Biochemist: The target is a DUF2007 domain-containing protein from Planococcaceae: MLFSKHKCLIYTAFGNEKYYRVVNKLIEYGVSYETVSISRPSLNVNFARNNTTQYDIYVKEEDKHKAQQVIHV

The starting antibody Fv, numbered sequentially along each chain, is: VH: QVQLVQSGAEVKKPGASVKVSCKASGYNFLDFNINWVRQAPGQGLEWIGWIDPKNGKTKYNEKFKGRVTMTRDTSISTAYMELSRLRSDDTAVYYCATLLFSGDIAEAYWGQGTLVTVSS VL: DIQMTQSPSSLSASVGDRVTITCKASQNIDDELAWFQQKPGKAPKALIYSASNLYSGVPSRFSGSGSGTDFTLTISSLQPEDFATYYCQQKDTSPKTFGQGTKLEIK

A model of the two together, with the target as the first chain:
């Protein structure tokens, strides 16, 4: 991970649409980020269409305030 | 105690340029973008753009691209917006603003506004 | 550009009334909508970010709701200091466009 030593979690998104809206903001404002994704398949016949991926979005500690500004506006 | 203090009113002729300043105090200037917004007399609000004080990166409303330049001087915590080739319809109050997010606290601060009058 | 259309353009109300102002975006902006209040001769004051979150110090009688294209600002019990012009702004896509404003006047 690019930020393994001095990173902070700034947002947890559920699903692709919310995830891309958040990271597109970070990109627009020039804030570097790293993402950890967590996905768990369902056990029923709807498994493929029912997955909601969790995305944990991290930034460098020095960018925390900028990132918080960016994602909450 | 957070303040954004803008430069005084300006009267300009068409074709001239104006540079408005916005001095920040009471927070870490480098941490938060400065937005610029204007309002023509009797009209609504119009977003001009923002500047990132840390690195000088900007984003401009395409309506103003080629006529607007945003800069900053980090040594005096001051942002600047310069508008060139002024027209009478650029007459407006120009505002700087920032949004401070820290933990549970969300605060917005605006400068007092700078009236720019463009008249022949 | 994303167009933001506010309704009504103006309204009259009495102290104590419940007031609802709407804002419609020309395309889906998720929850990326802010509300502002402005009194004559003053800078705007931010009320709400991300459609429904109050800025610090904003009275709880203000609330916002909506997502996608349709948003509302509600003042639950109008106070004398609430007579002002209200603006929405989308922050999804540059340029960060404002609605045309809603003037709230005393009846």
């Amino acid at each position: 991970m690019l930020f393994s030593k001095h990173k902070c979690l700034i947002y947890t998104a559920f699903g692709n649409e919310k995830y891309y809206r958040v990271v597109n903001k970070l990109i627009e404002y020039g804030v570097s980020y790293e993402t950890v994704s967590i996905s768990r398949p369902s056990l029923n016949v709807n498994f493929a269409r029912n997955n909601t991926t969790q995305y944990d979005i991290y930034v460098k500690e020095e960018d925390k305030h900028k990132a918080q500004q960016v994602i909450h506006v | 105690q957070v303040q954004l203090v803008q430069s005084g009113a300006e009267v300009k002729k068409p074709g001239a340029s104006v540079k408005v300043s916005c001095k920040a105090s009471g927070y870490n200037f480098l941490d938060f973008n400065i937005n610029w917004v204007r309002q023509a007399p009797g009209q609504g609000l119009e977003w001009i753009g923002w500047i990132d004080p840390k690195n000088g990166k900007t984003k401009y409303n395409e309506k103003f691209k080629g006529r607007v330049t945003m800069t900053r001087d980090t040594s005096i915590s001051t942002a600047y917006m310069e508008l060139s080739r002024l027209r009478s319809d650029d007459t407006a109050v120009y505002y700087c603003a920032t949004l401070l997010f820290s933990g549970d606290i969300a605060e917005a601060y605006w400068g007092q506004g700078t009236l720019v009058t463009v008249s022949s | 550009d994303i167009q933001m259309t506010q309704s009504p353009s103006s309204l009259s109300a009495s102290v104590g009334d419940r007031v609802t102002i709407t804002c419609k975006a020309s395309q889906n902006i998720d929850d990326e909508l802010a509300w502002f209040q402005q009194k004559p001769g003053k800078a705007p004051k931010a009320l709400i970010y991300s459609a429904s979150n109050l800025y610090s110090g904003v009275p709880s009688r203000f609330s916002g709701s909506g997502s996608g294209t349709d948003f509302t600002l509600t003042i639950s019990s109008l106070q004398p200091e609430d007579f002002a012009t209200y603006y929405c702004q989308q922050k999804d896509t540059s340029p960060k466009t404002f609605g045309q404003g809603t003037k709230l006047e005393i009846k």

Structural biologist: All structures and binding outcomes here are predictions, with no measurements behind them.

Biochemist: Does light-chain D92F bind tighter, looser or the same?

Structural biologist: Tighter, by prediction, so it becomes the running best. In CDR-L3, Asp92 forms a salt bridge with target Arg21, whereas phenylalanine only grazes target Lys25. Light-chain Asp30 and Asp31 also lose their bridges to target Lys18. The benefit may be indirect, since light-chain Glu32 and Ser50 gain contacts with the target's terminal Val73.

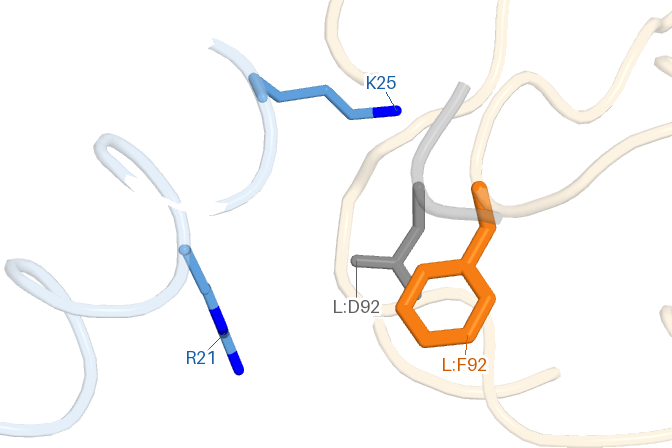
Light-chain D92F near target Arg21 and Lys25, with the old side chain gray, the new one orange and target residues blue. Throughout, dashed lines are the polar contacts of just the one model drawn; the text follows the consensus of the predictions, so the two can differ.

Biochemist: Can I order heavy-chain L30W + W50V + F101Q with light-chain Y49T without losing binding?

Structural biologist: No, predicted binding drops sharply, with no reliable placement of the antibody. Three aromatic contacts are replaced together: heavy-chain Trp50 against target Tyr29, heavy-chain Phe101 against target Gln68, Gln69 and His72, and light-chain Tyr49 against that same histidine. Losing so much ring surface is a plausible cause.

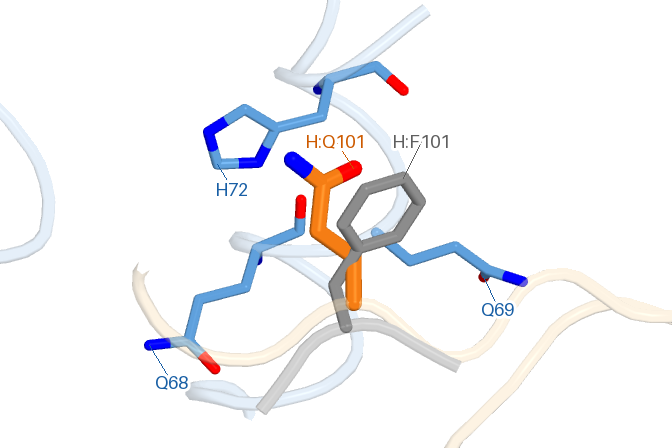
Heavy-chain F101Q laid onto the earlier design's pose, with target Gln68, Gln69 and His72.

Biochemist: Is heavy-chain F32G favourable?

Structural biologist: No, it is predicted to be strongly unfavourable. Phe32 in CDR-H1 lies against His65 and Gln69, one turn apart on a target helix. Glycine removes the ring and may loosen the loop, and no dependable binding mode remains.

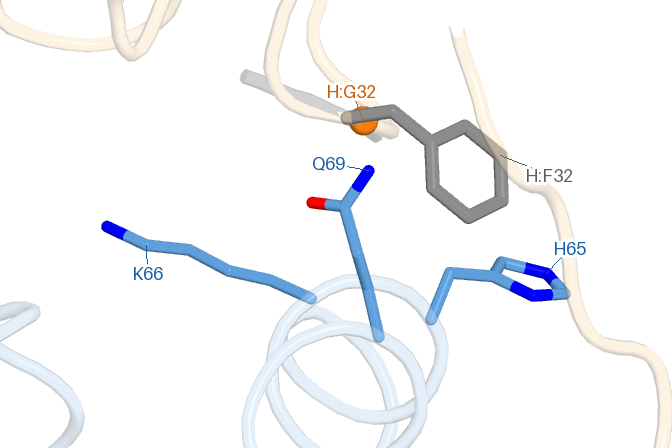
Heavy-chain F32G with target His65, Lys66 and Gln69.

Biochemist: Is binding worse or better with heavy-chain L30F + S102D and light-chain E32L + F92P?

Structural biologist: Far worse, as modelled. Heavy-chain Asp102 gains a hydrogen bond to target His65, while position 30 still has no consistent contact. In the light chain, Leu32 gives up the bridge to target Lys25, Lys96 loses its bridge to target Glu28, and Pro92 may distort its loop. No single replacement can be blamed.

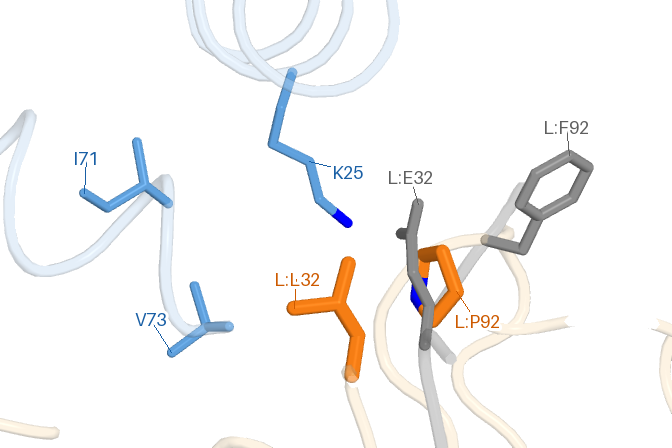
Light-chain E32L + F92P with target Lys25, Ile71 and Val73.

Biochemist: What is the verdict on heavy-chain N33D?

Structural biologist: Looser, in the prediction. Asn33 hydrogen-bonds to target Lys66; aspartate makes this a salt bridge and keeps the backbone bond to target Gln69. The contacts don't explain the decline. Perhaps a second acid is costly to bury when heavy-chain Asp52 already pairs with that lysine.

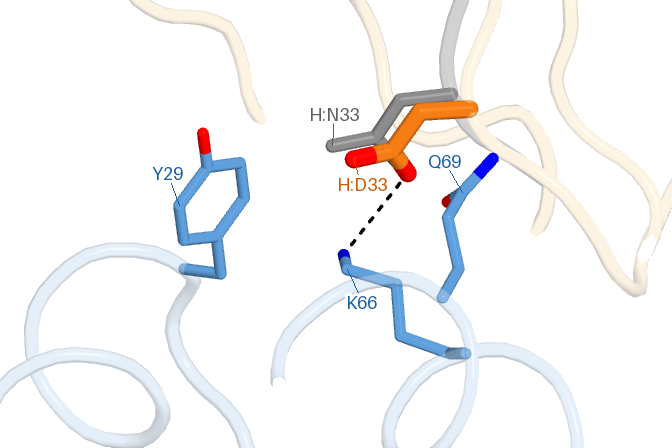
Heavy-chain N33D with target Tyr29, Lys66 and Gln69.

Biochemist: Would light-chain Y49G be safe to order?

Structural biologist: No, binding is expected to drop. This framework tyrosine rests against target His72, while glycine merely brushes target Val73. The ring seems to provide useful cover for the end of the target chain.

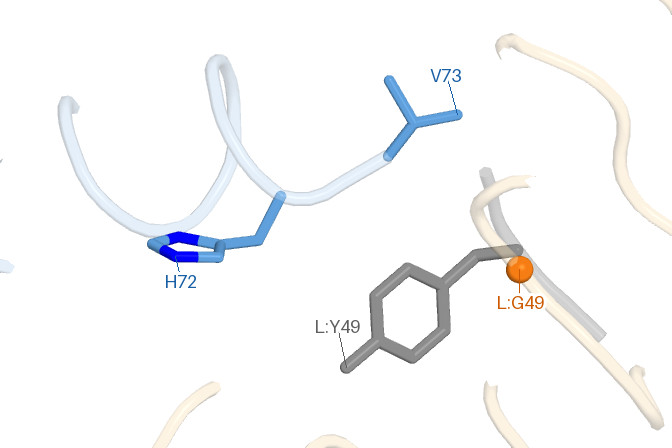
Light-chain Y49G with target His72 and Val73.

Biochemist: Would heavy-chain N33K + W50D + F101N with light-chain K91F be favourable?

Structural biologist: No, heavily unfavourable by prediction, and the docking becomes uncertain. In the heavy chain, Lys33 would face the like-charged target Lys66, and two contacting rings become small polar groups. Light-chain Lys91, which touches target Val73, changes too. Any of these could contribute.

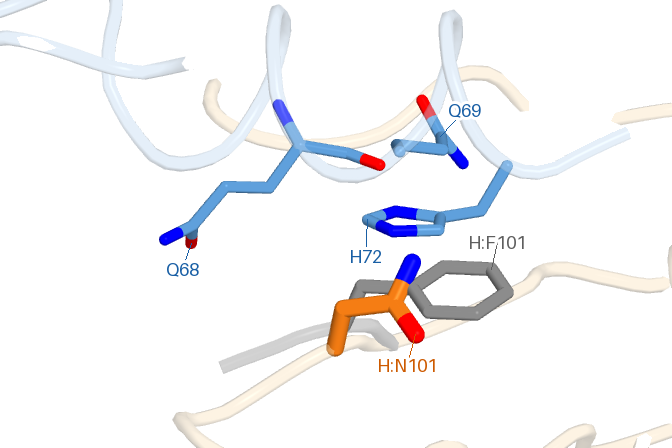
Heavy-chain F101N laid onto the earlier design's pose, with target Gln68, Gln69 and His72.

Biochemist: Worse or better with heavy-chain F32Y + D52T + L99F + F101T?

Structural biologist: Much worse, computationally, with no trustworthy complex. Thr52 cannot keep the salt bridge to target Lys66, and Thr101 lacks the ring that meets target Gln68, Gln69 and His72. The larger residues at 32 and 99 might also crowd the helix, but the effects cannot be separated.

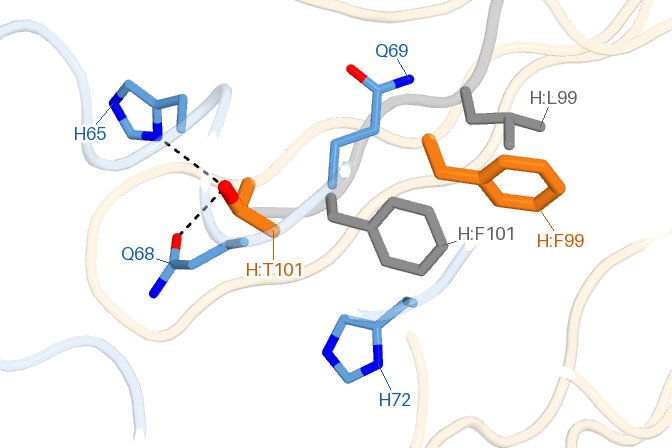
Heavy-chain F101T + L99F with target His65, Gln68, Gln69 and His72.

Biochemist: Tighter or looser with heavy-chain D31G + F32Y and light-chain D30I + K96Y?

Structural biologist: Predicted looser. Heavy-chain Tyr32 preserves the ring's contacts, but Gly31 forfeits a hydrogen bond to target His65. Light-chain Ile30 trades a bridge with target Arg21 for packing, and Tyr96 trades one with target Glu28 for hydrogen bonds to Glu28 and Tyr29. The new contacts apparently fail to repay the losses.

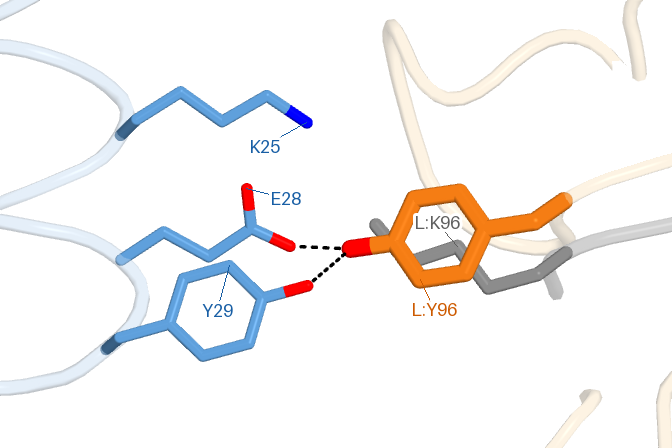
Light-chain K96Y with target Lys25, Glu28 and Tyr29.

Biochemist: Can I order heavy-chain N33R and keep binding?

Structural biologist: No, expect a large loss; the model cannot settle on an arrangement. Arginine puts bulk and positive charge where asparagine bonds to target Lys66. Since aspartate also does worse, the site seems to suit a compact, neutral, polar residue.

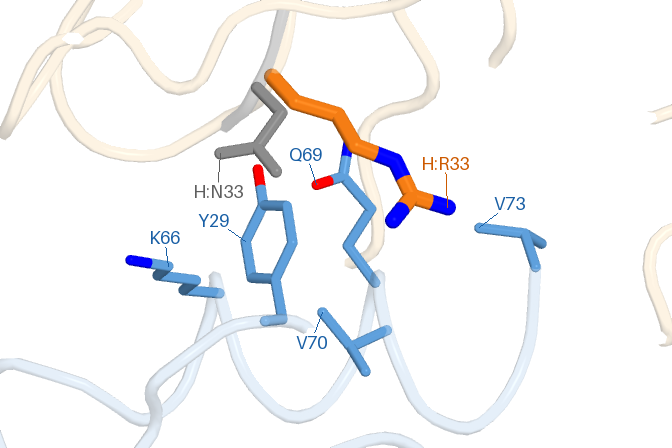
Heavy-chain N33R with target Tyr29, Lys66, Gln69, Val70 and Val73.

Biochemist: Is heavy-chain F32H a favourable replacement?

Structural biologist: No, the prediction is very unfavourable, leaving the binding geometry unresolved. Histidine is aromatic, but smaller and more polar than phenylalanine. The contact with target His65 and Gln69 probably needs a larger, more hydrophobic ring.

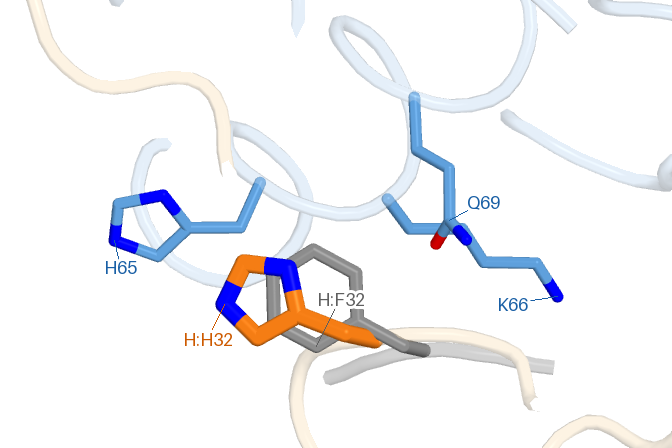
Heavy-chain F32H with target His65, Lys66 and Gln69.

Biochemist: Is heavy-chain D52T alone worse or better?

Structural biologist: Far worse, by prediction, with no convincing docking. Threonine is neutral, so the CDR-H2 salt bridge to target Lys66 looks like an anchor. This replacement could by itself account for the earlier mutant containing it.

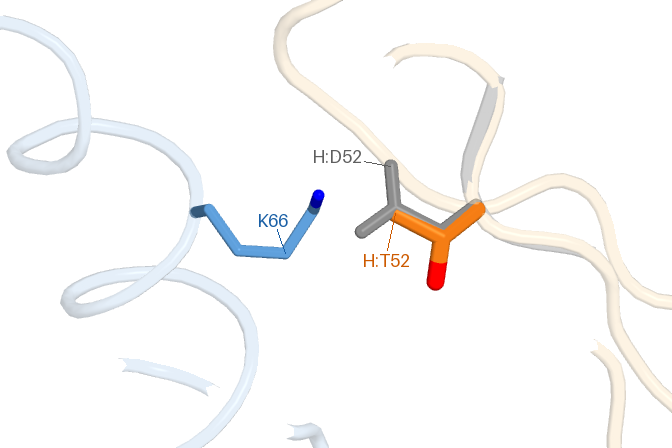
Heavy-chain D52T laid onto the earlier design's pose, with target Lys66.

Biochemist: Your verdict on heavy-chain L99I?

Structural biologist: Tighter in the model, and it joins D92F in the running best. This CDR-H3 residue keeps its backbone hydrogen bond to target Gln69 and now nestles against target Val73. Branching nearer the backbone may fit that valine better, although neighbouring contacts shift too: heavy-chain Phe101 leaves Gln69, and light-chain Ser50 moves its hydrogen bond from Val73 to target His72.

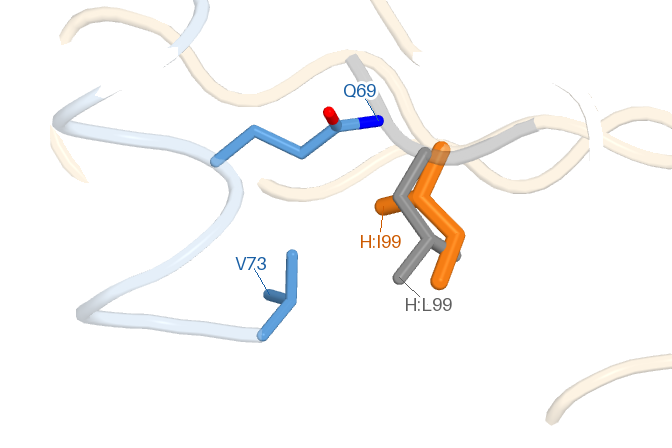
Heavy-chain L99I with target Gln69 and Val73.

Biochemist: Could I order heavy-chain S102A without losing binding?

Structural biologist: Yes, predicted binding holds about steady. Serine only skims target His65 and alanine makes no lasting contact, so the hydroxyl seems dispensable. The running best keeps serine.

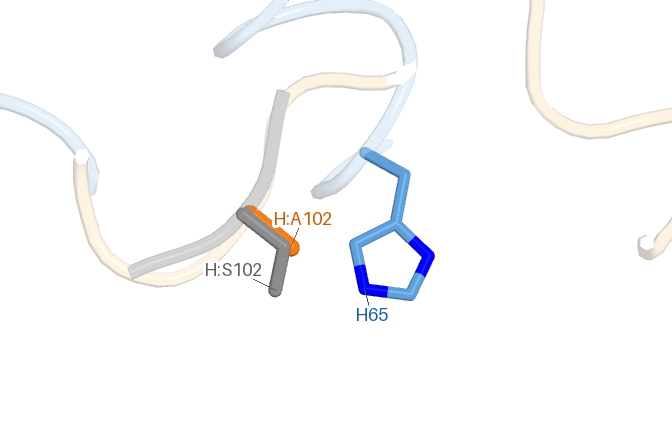
Heavy-chain S102A with target His65.

Biochemist: Is heavy-chain D31E + F32M + I99L with light-chain Y49S favourable?

Structural biologist: No, markedly unfavourable as computed, and the antibody has no clear placement. The heavy-chain replacements lengthen the acid bonded to target His65, remove the adjacent ring and undo the isoleucine gain. Light-chain Ser49 removes another ring, now beside target Val73. Their individual costs are unknown.

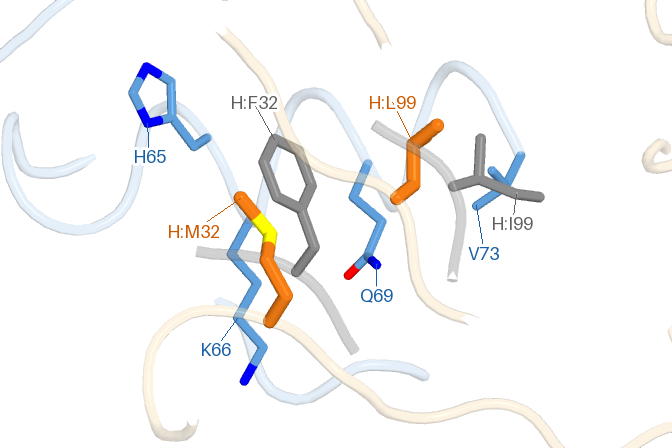
Heavy-chain F32M + I99L with target His65, Lys66, Gln69 and Val73.

Biochemist: Worse or better with heavy-chain F101Y + G103D and light-chain D30Y + E32Y?

Structural biologist: Better, by prediction, and all four enter the running best. Heavy-chain Tyr101 retains the contacts with target Gln68, His72 and Val73, while Asp103 lightly touches target Lys64 and Gln68. In CDR-L1, Tyr30 lies against target Arg21, and Tyr32 replaces a salt bridge with packing against target Lys25. Rings can suit such long basic side chains, though no replacement earns the credit alone.

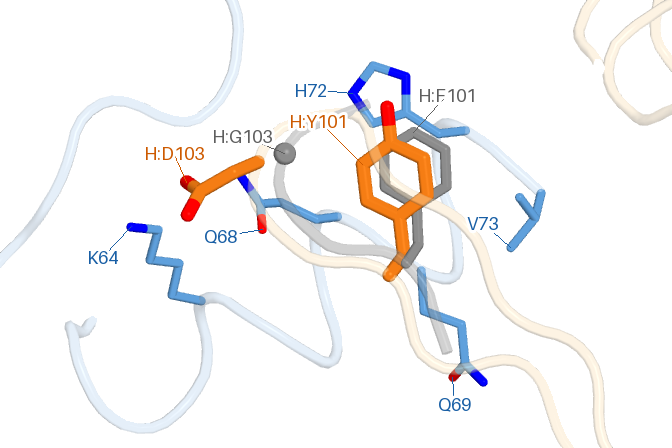
Heavy-chain F101Y + G103D with target Lys64, Gln68, Gln69, His72 and Val73.

Biochemist: Tighter or looser with heavy-chain Y101I and light-chain Y30R + Y49N + K91Y?

Structural biologist: Much looser, the prediction says, with no credible binding mode. Three contacting tyrosines disappear, and light-chain Arg30 would confront target Arg21. Light-chain Tyr91 also displaces a lysine that hydrogen-bonds to the backbone of target Val73. These losses may well compound.

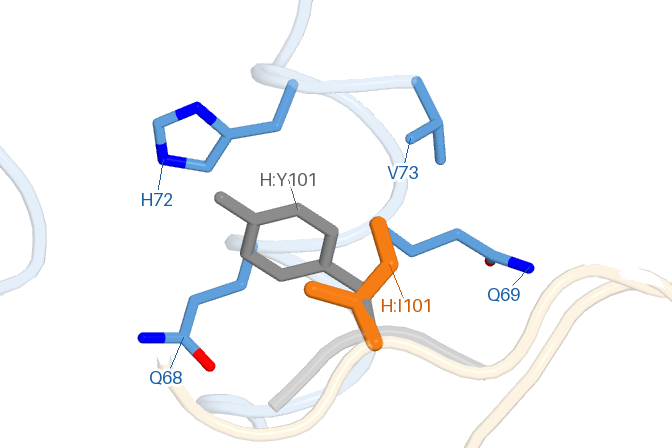
Heavy-chain Y101I laid onto the earlier design's pose, with target Gln68, Gln69, His72 and Val73.

Biochemist: Can I order light-chain F92Y without sacrificing binding?

Structural biologist: Yes, binding is expected to stay about the same. Both residues hydrogen-bond to target Lys25 through their backbone, so the extra hydroxyl apparently adds little. Phenylalanine stays.

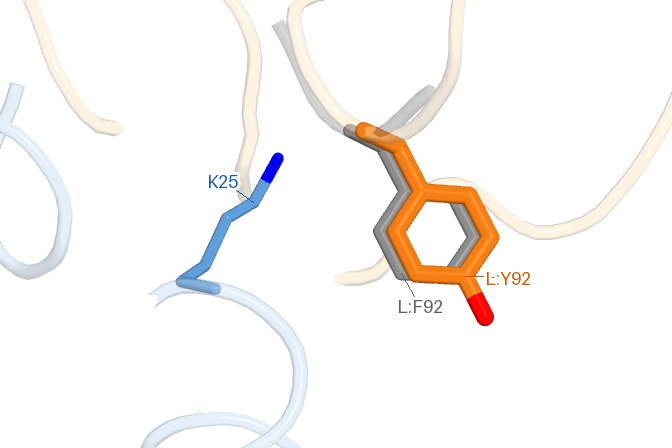
Light-chain F92Y with target Lys25.

Biochemist: Which design is best overall?

Structural biologist: The one with heavy-chain L99I + F101Y + G103D and light-chain D30Y + E32Y + D92F. It has a confidently modelled interface and far better predicted binding than the start: VH: QVQLVQSGAEVKKPGASVKVSCKASGYNFLDFNINWVRQAPGQGLEWIGWIDPKNGKTKYNEKFKGRVTMTRDTSISTAYMELSRLRSDDTAVYYCATILYSDDIAEAYWGQGTLVTVSS VL: DIQMTQSPSSLSASVGDRVTITCKASQNIYDYLAWFQQKPGKAPKALIYSASNLYSGVPSRFSGSGSGTDFTLTISSLQPEDFATYYCQQKFTSPKTFGQGTKLEIK

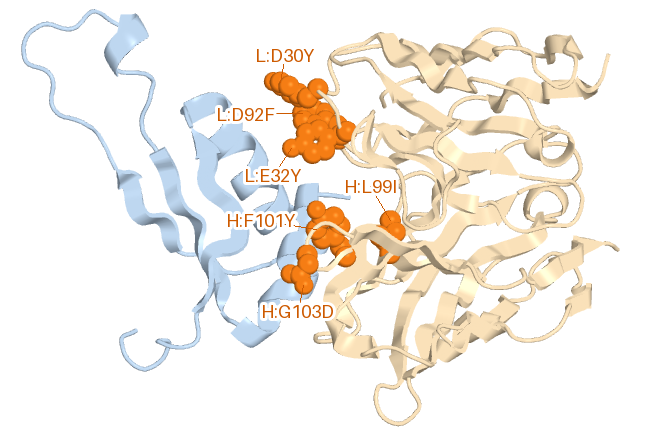
The final complex, with the target pale blue, the binder pale orange and side chains differing from the start as orange spheres.

Biochemist: What does this target want from a binder?

Structural biologist: The predictions favour a close grip on its C-terminal helix. Single replacements support heavy-chain Phe32 against target His65 and Gln69, neutral Asn33 and acidic Asp52 at target Lys66, and Ile99 beside target Val73. They also support the ring of light-chain Tyr49 at the target's tail.

Combined mutants suggest, less directly, keeping an aromatic at heavy-chain 101, heavy-chain Trp50 against target Tyr29, and light-chain Lys91 and Lys96 at target Val73 and Glu28. Near target Arg21 and Lys25, the predictions favour aromatics over the original acids at light-chain 92 and, as part of a group, 30 and 32.

They argue against shrinking the contacting rings, placing a charge at heavy-chain 33 or neutralising heavy-chain Asp52. A possible salt bridge is not enough to justify a replacement, since its predicted value here depends on where it sits.